# Mutating a minibinder against an Rrf2 family regulator

Our target was an Rrf2 family transcriptional regulator from Chloroflexota.

Target sequence: MPVRTACYNVERETRQFRRDCRRGQRESMKLSTKSDYGVRALIELALSGDGAPVQRAEIASRQQIPESYLDHLLGQLRRDGFVRSVRGPGGGHLLTREPAEMCLLHVIESLEGSVAPIACLEEGGECTHAPGECVQCWVWEDIYEETRRRLGDISLADLADRVRDQRRGAAANYSI

Starting binder: SRQAFINELMEEVIEMYEESGQIPEDEEDMKDIFYDLLMELVNELGITDLTEAEIAQLKRMFKARIQ

In silico complex, binder last:
Amino acid sequence: MPVRTACYNVERETRQFRRDCRRGQRESMKLSTKSDYGVRALIELALSGDGAPVQRAEIASRQQIPESYLDHLLGQLRRDGFVRSVRGPGGGHLLTREPAEMCLLHVIESLEGSVAPIACLEEGGECTHAPGECVQCWVWEDIYEETRRRLGDISLADLADRVRDQRRGAAANYSI
Amino acid sequence: SRQAFINELMEEVIEMYEESGQIPEDEEDMKDIFYDLLMELVNELGITDLTEAEIAQLKRMFKARIQ
Repeated sequence: MPVRTACYNVERETRQFRRDCRRGQRESMKLSTKSDYGVRALIELALSGDGAPVQRAEIASRQQIPESYLDHLLGQLRRDGFVRSVRGPGGGHLLTREPAEMCLLHVIESLEGSVAPIACLEEGGECTHAPGECVQCWVWEDIYEETRRRLGDISLADLADRVRDQRRGAAANYSI
Repeated sequence: SRQAFINELMEEVIEMYEESGQIPEDEEDMKDIFYDLLMELVNELGITDLTEAEIAQLKRMFKARIQ
């Protein structure tokens, strides 16, 4: 049975304690610069019309990413199967699949290794509490699973569509 | 000074490297490990102003320190 009493308020008197627990959780869920830059790079590739390759310098300029960081990220994304490269004039980088087939969860897990809010939920993680005394894991497990579910429901196409909608305005698209 | 700041960043990167237990298989792997650690560190510290020259300097320092 999950232990909910230490952090849960029953009524008014425990509201402050619940807020303090939430505050601690938020600090452990910070998105890294690596993931931010990696997702920006993939969005730029998804925005490219009909699979046209995008040069590294163009991605770096548009997203304000140092080129050496971007080289590293593109190399990793290529090894993990998200990006492919075309050599020669007119070459650059492309997504390996349709943007709709590439979910944000897998991108972030490739770049971060894990989206777990605490270390014991990561693969190979160990509980640091005494046996039978870790009552918080149900809360963190629920948050972890919900985070993975929500990120898994978002594709690169969804992100690209939102960028396009911002640029074009919703009213301009009704004619089709 | 700026150089003292760069030296301090390198010490932090080396500490993170030693804690990670990673061992580079080749030079490309070393570069990947370096960039991963540096990105994590700059994100944690809110650093936004490293130049390409400074990043290249840090990479050379990292390579020298772990060999």

Every structure and outcome here is a model's prediction, and none has been checked by experiment.

## Trial 1: N43->D

We began with N43->D, in the binder's second helix. The starting design had no reliable placement on the target, so we could assign N43 no contacts. Here was the call: predicted binding went up, and this variant became our reference, the design to beat.

D43 lay against target T33 and hydrogen-bonded to it, including to its backbone. T33 sits at the start of a helix, where exposed backbone NH groups welcome a negative charge, so the carboxylate probably supplied an anchor.

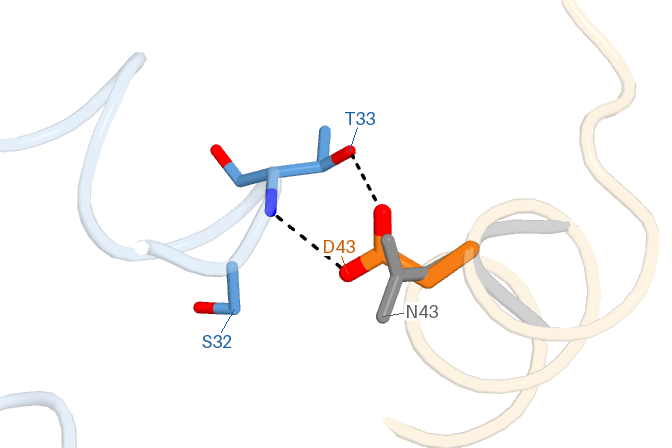
N43->D near target S32 and T33, with the old binder laid onto the new pose, the old side chain gray, the new one orange and target residues blue. The close-ups each come from a single predicted structure, whose polar contacts are dashed; the text follows the consensus of the predictions, so the two can differ.

## Trial 2: Y35->F and I55->Q

Next came Y35->F in helix 2 and I55->Q in helix 3. Y35 had rested on target S68, Y69 and H72, and I55 on Y69. Binding-wise, the variant was predicted to be severely impaired, and we kept the reference.

The model could no longer place the binder with confidence. Putting a polar amide where isoleucine had covered an aromatic ring is a plausible cause, but the two mutations were never separated.

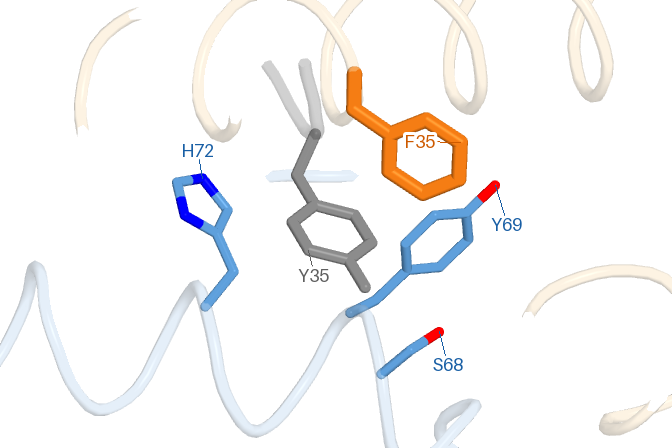
Y35->F laid onto the earlier pose, with target S68, Y69 and H72.

## Trial 3: M39->D and E44->D

Both M39->D and E44->D fell in helix 2. M39 had nestled against target K34, Y69 and L73, while E44 only grazed R22. The pair greatly weakened predicted affinity and was dropped.

Again, no dependable pose emerged. Aspartate at 39 would bring a short, charged group into a largely greasy patch, though this trial alone could not apportion the blame.

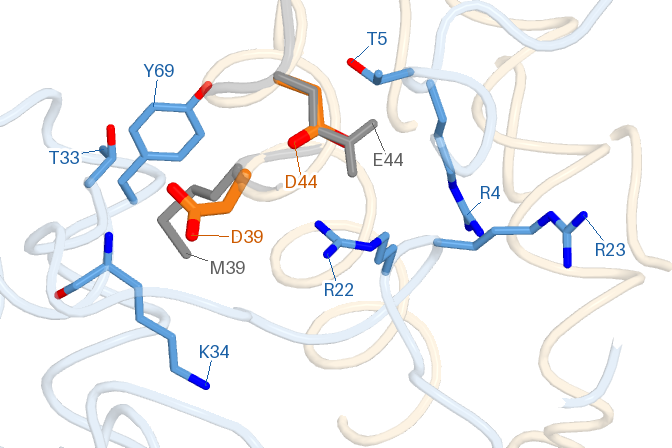
M39->D and E44->D laid onto the earlier pose, with target residues including R22, K34 and Y69.

## Trial 4: Y35->L and E52->Q

We returned to position 35 with Y35->L, alongside E52->Q in helix 3. Y35 had lain across target S68, Y69 and H72; E52 had touched P66 and hydrogen-bonded to S68 and the E67 backbone. The two mutations made modelled binding stronger, and both entered the reference.

L35 kept the tyrosine's partners, so that packing needed no aromatic ring. Q52 leaned on target E67 and S68, hydrogen-bonding to the backbone of each and retaining the bond to S68. The pose shifted, and binder M39 traded L73 for T33. Removing a negative charge beside E67 may have helped, but neither mutation can claim the gain alone.

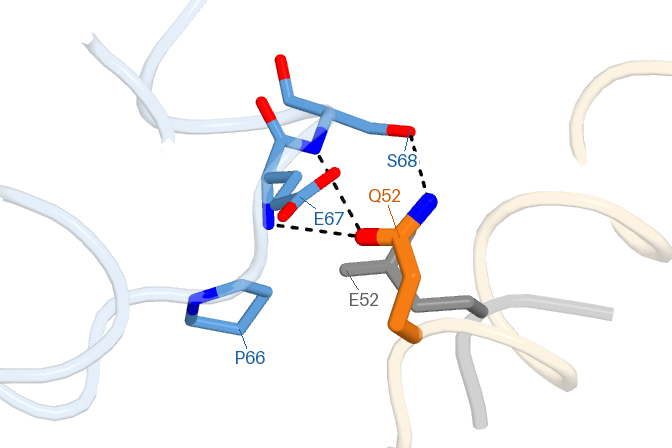
E52->Q with target P66, E67 and S68.

## Trial 5: M30->L

M30->L changed a helix 2 residue that had no lasting contact with the target. The bottom line was improved predicted binding, and L30 joined the reference.

Leucine stayed clear of the target too, although the pose moved and binder E44 gained a backbone hydrogen bond with target R22. Leucine may have steadied the binder's own fold; the contacts offered no direct explanation.

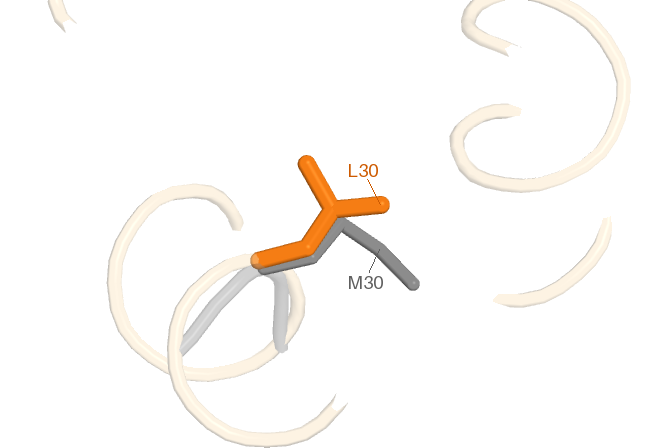
M30->L, with the old binder laid onto the new pose and no target residue close enough to draw.

## Trial 6: K31->R

One position along, K31->R replaced a lysine that also sat clear of the target. This time the call was that predicted binding stayed about flat, so the reference stood.

R31 found no partner, as one might expect of a like-charged swap away from the interface. The bond between binder E44 and target R22 disappeared, suggesting it mattered little.

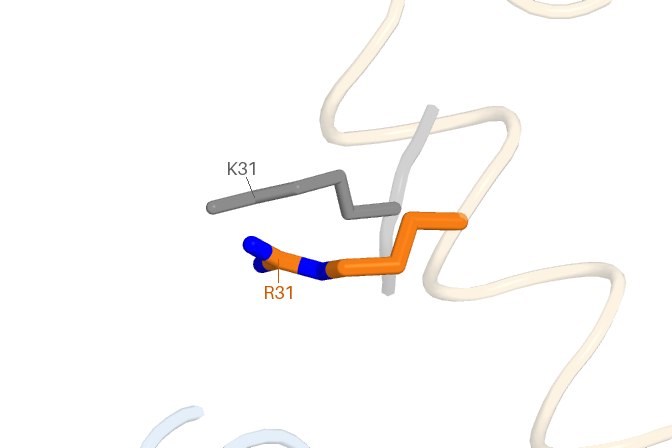
K31->R, with no target residue near enough to show.

## Trial 7: V42->T and D43->E

Then came neighbors in helix 2, V42->T and D43->E. V42 had brushed target T33 and Y69, while D43 had pressed against S32 and T33 and made its hydrogen bonds to T33. In the model, this variant's binding was badly impaired, and we set it aside.

T42 skimmed only Y69. E43 still touched S32 and reached the T33 backbone, but lost the packing and the other hydrogen bond to T33. The pose shifted, bringing binder D36 against target K34. Glutamate's extra methylene may have spoiled the anchor's fit, although two things had changed at once.

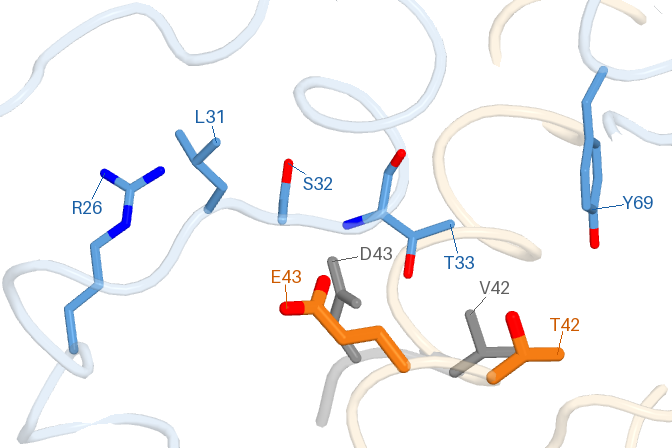
D43->E and V42->T, with target residues including S32, T33 and Y69.

## Trial 8: V42->T

Now V42->T was made alone, replacing the valine that lightly touched target T33 and Y69. It improved predicted affinity and was carried into the reference. That pointed to D43->E as the problem in the previous pair.

T42 again just brushed Y69. As the pose adjusted, binder Q52 gained contact with target P66, while binder D32 lost a salt bridge to R79, D43 left S32, and E44 lost its bond to R22. Threonine is a polar counterpart of valine and might suit the edge of an interface, but these contacts did not clearly account for the gain.

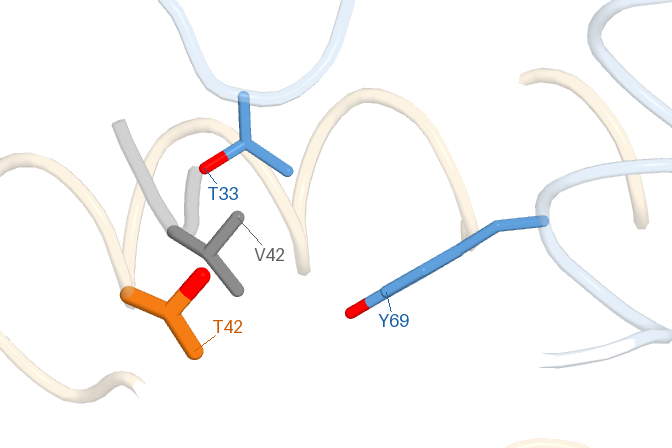
V42->T with target T33 and Y69.

## Trial 9: M16->Q and M39->D

This trial combined M16->Q in helix 1 with M39->D. M16 had made no consistent target contact, whereas M39 sat against target T33, K34 and Y69. Together they made predicted binding far weaker, and neither was kept.

The binder had no trustworthy pose. M39->D was the common thread with trial 3, though Q16 might also have disturbed the fold.

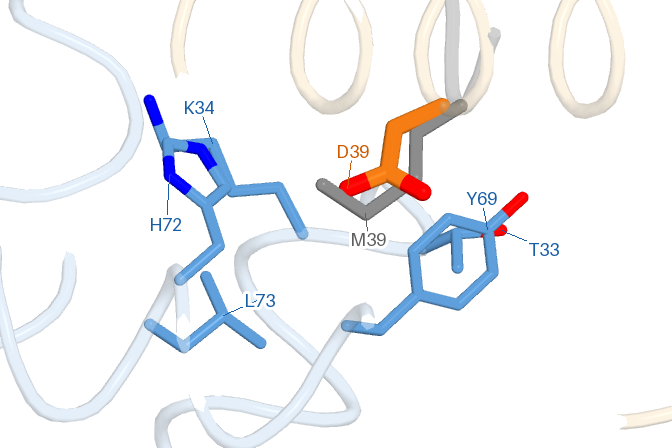
M39->D laid onto the earlier pose, with target T33, K34, Y69, H72 and L73.

## Trial 10: M39->D

Here M39->D stood alone, removing the methionine that rested on target T33, K34 and Y69. The bottom line was much poorer predicted binding, so M39 stayed.

This single mutation was enough to leave the pose unresolved. You might expect aspartate to pair with target K34, but any such attraction apparently could not repay the loss of nonpolar packing and the cost of burying a charge.

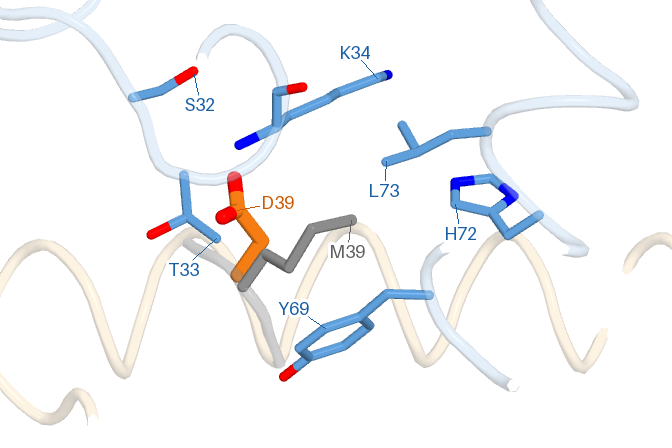
M39->D laid onto the earlier pose, amid target residues including T33, K34 and Y69.

## Trial 11: K31->R

K31->R came around again, now with T42 in place and K31 still making no regular target contact. The call on predicted binding was essentially flat, and we retained lysine.

Arginine again engaged nothing. Binder Q52 slipped off target P66 at no evident cost, so that contact was probably dispensable.

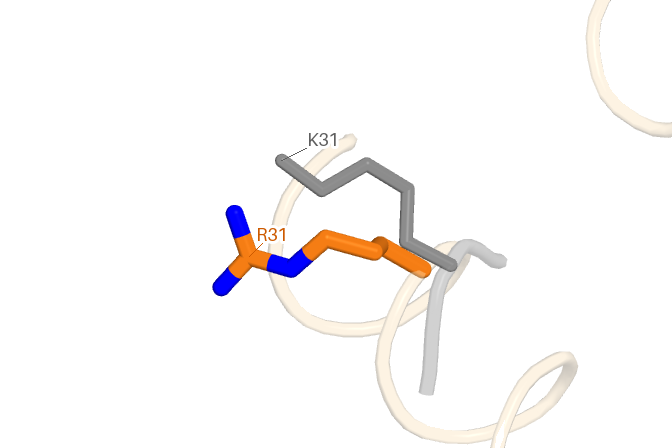
K31->R, with no target residue within drawing range.

## Trial 12: Q22->E

Q22->E added a negative charge to a binder loop, where the glutamine had no persistent target partner. As for binding, the variant was predicted to be about unchanged, and it was not adopted.

The pose moved, but E22 formed no lasting contact. Target R15 and R19 were in the vicinity, yet nearby opposite charges do not guarantee a salt bridge.

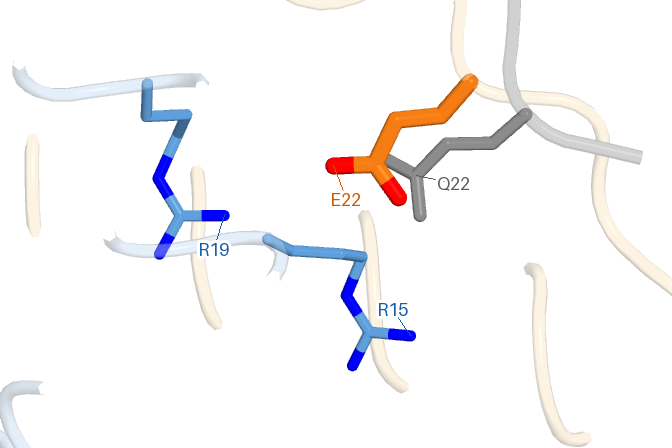
Q22->E with target R15 and R19.

## Trial 13: L35->M

With L35->M, we revisited the leucine lying on target S68, Y69 and H72. The mutation sharply weakened computed affinity, and leucine remained.

M35 touched the same residues. Binder D32 regained its salt bridge to target R79, while Q52 lost its packing against S68. Methionine's flexible chain may have fitted less snugly than branched leucine, but the contacts hardly explained so large a drop.

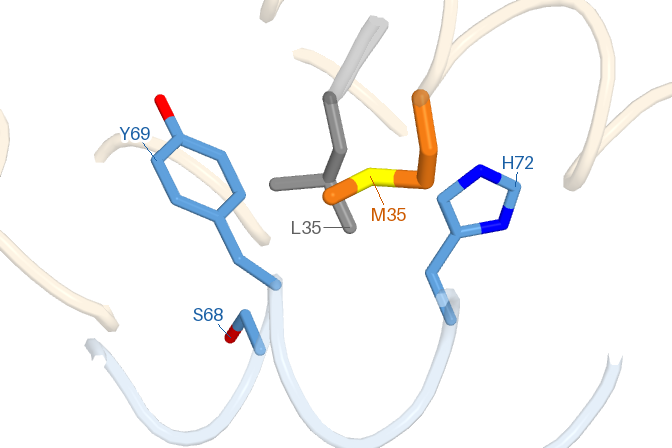
L35->M with target S68, Y69 and H72.

## Trial 14: M10->L and V13->I

M10->L and V13->I changed helix 1 residues, neither of which had a steady hold on the target. They made predicted binding little different, and the reference was unchanged.

Both replacements stayed off the interface, and presumably were conservative enough to preserve the fold. Binder D32 picked up target R79 and Q52 let go of P66, with no clear net effect.

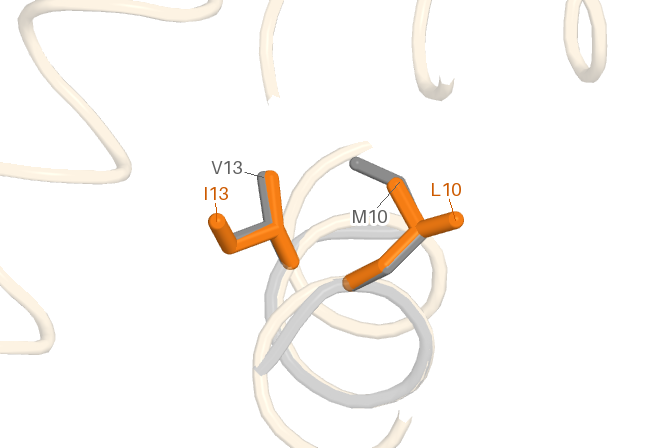
M10->L and V13->I, with the old binder laid onto the new pose and no target residue near enough to draw.

## Trial 15: L38->F

L38->F enlarged a helix 2 side chain that had leaned on target Y69. The bottom line from the model was far poorer binding, and we kept L38.

F38 still met Y69, and binder Q52 lost P66, a loss tolerated in other trials. Pairing aromatic rings can be attractive, but phenylalanine was perhaps too bulky or rigid here; the contacts alone did not reveal the cause.

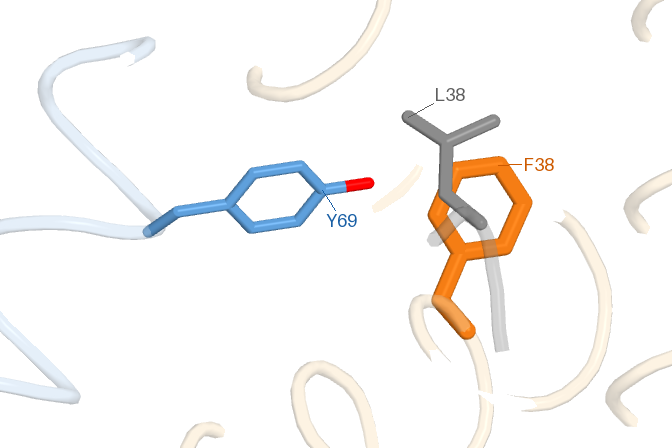
L38->F with target Y69.

## Trial 16: K31->R and I66->V

This trial paired K31->R with I66->V, near the end of helix 3. Neither original residue had maintained contact with the target. Our call was that predicted binding was roughly flat, so neither mutation went forward.

R31 and V66 likewise stayed clear, which probably explains the indifference. The pose shifted, and once more binder D32 gained target R79 while Q52 lost P66.

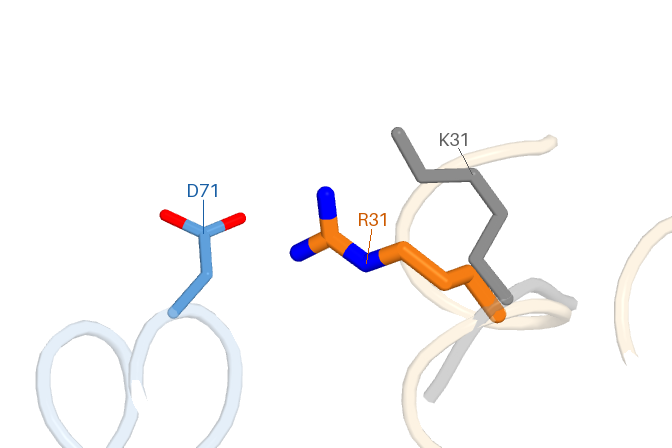
K31->R with target D71.

## What this target wants from a binder

The best design came from trial 8 and carried M30->L, Y35->L, V42->T, N43->D and E52->Q. It had a confidently modelled interface and far better predicted binding than the start.

Final binder: SRQAFINELMEEVIEMYEESGQIPEDEEDLKDIFLDLLMELTDELGITDLTQAEIAQLKRMFKARIQ

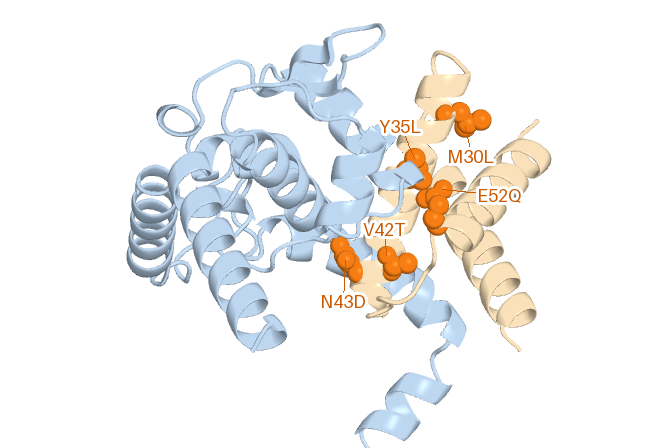
The final complex, with the target pale blue, the binder pale orange and side chains that differ from the start as orange spheres.

The predictions favored a nonpolar cluster around target Y69, built from binder L35, L38, M39 and I55. They preferred leucine to methionine at 35 and to phenylalanine at 38, and strongly disfavored aspartate at 39. I55 was changed only in a pair, so its importance is less certain.

Around that cluster, they favored precisely placed polar groups: a short aspartate at binder position 43 for target T33, with glutamate best avoided, and glutamine at 52 for the E67 and S68 backbone, a gain seen only together with L35. Binder D32 and D36 hydrogen-bonded to target H72, and D36 formed a salt bridge with K34, though neither acid was varied.

Threonine at binder position 42 and leucine at 30 also helped in the model, for less obvious reasons. Other conservative swaps away from the interface offered little, and the intermittent contacts with target R22 and R79 did not track predicted binding.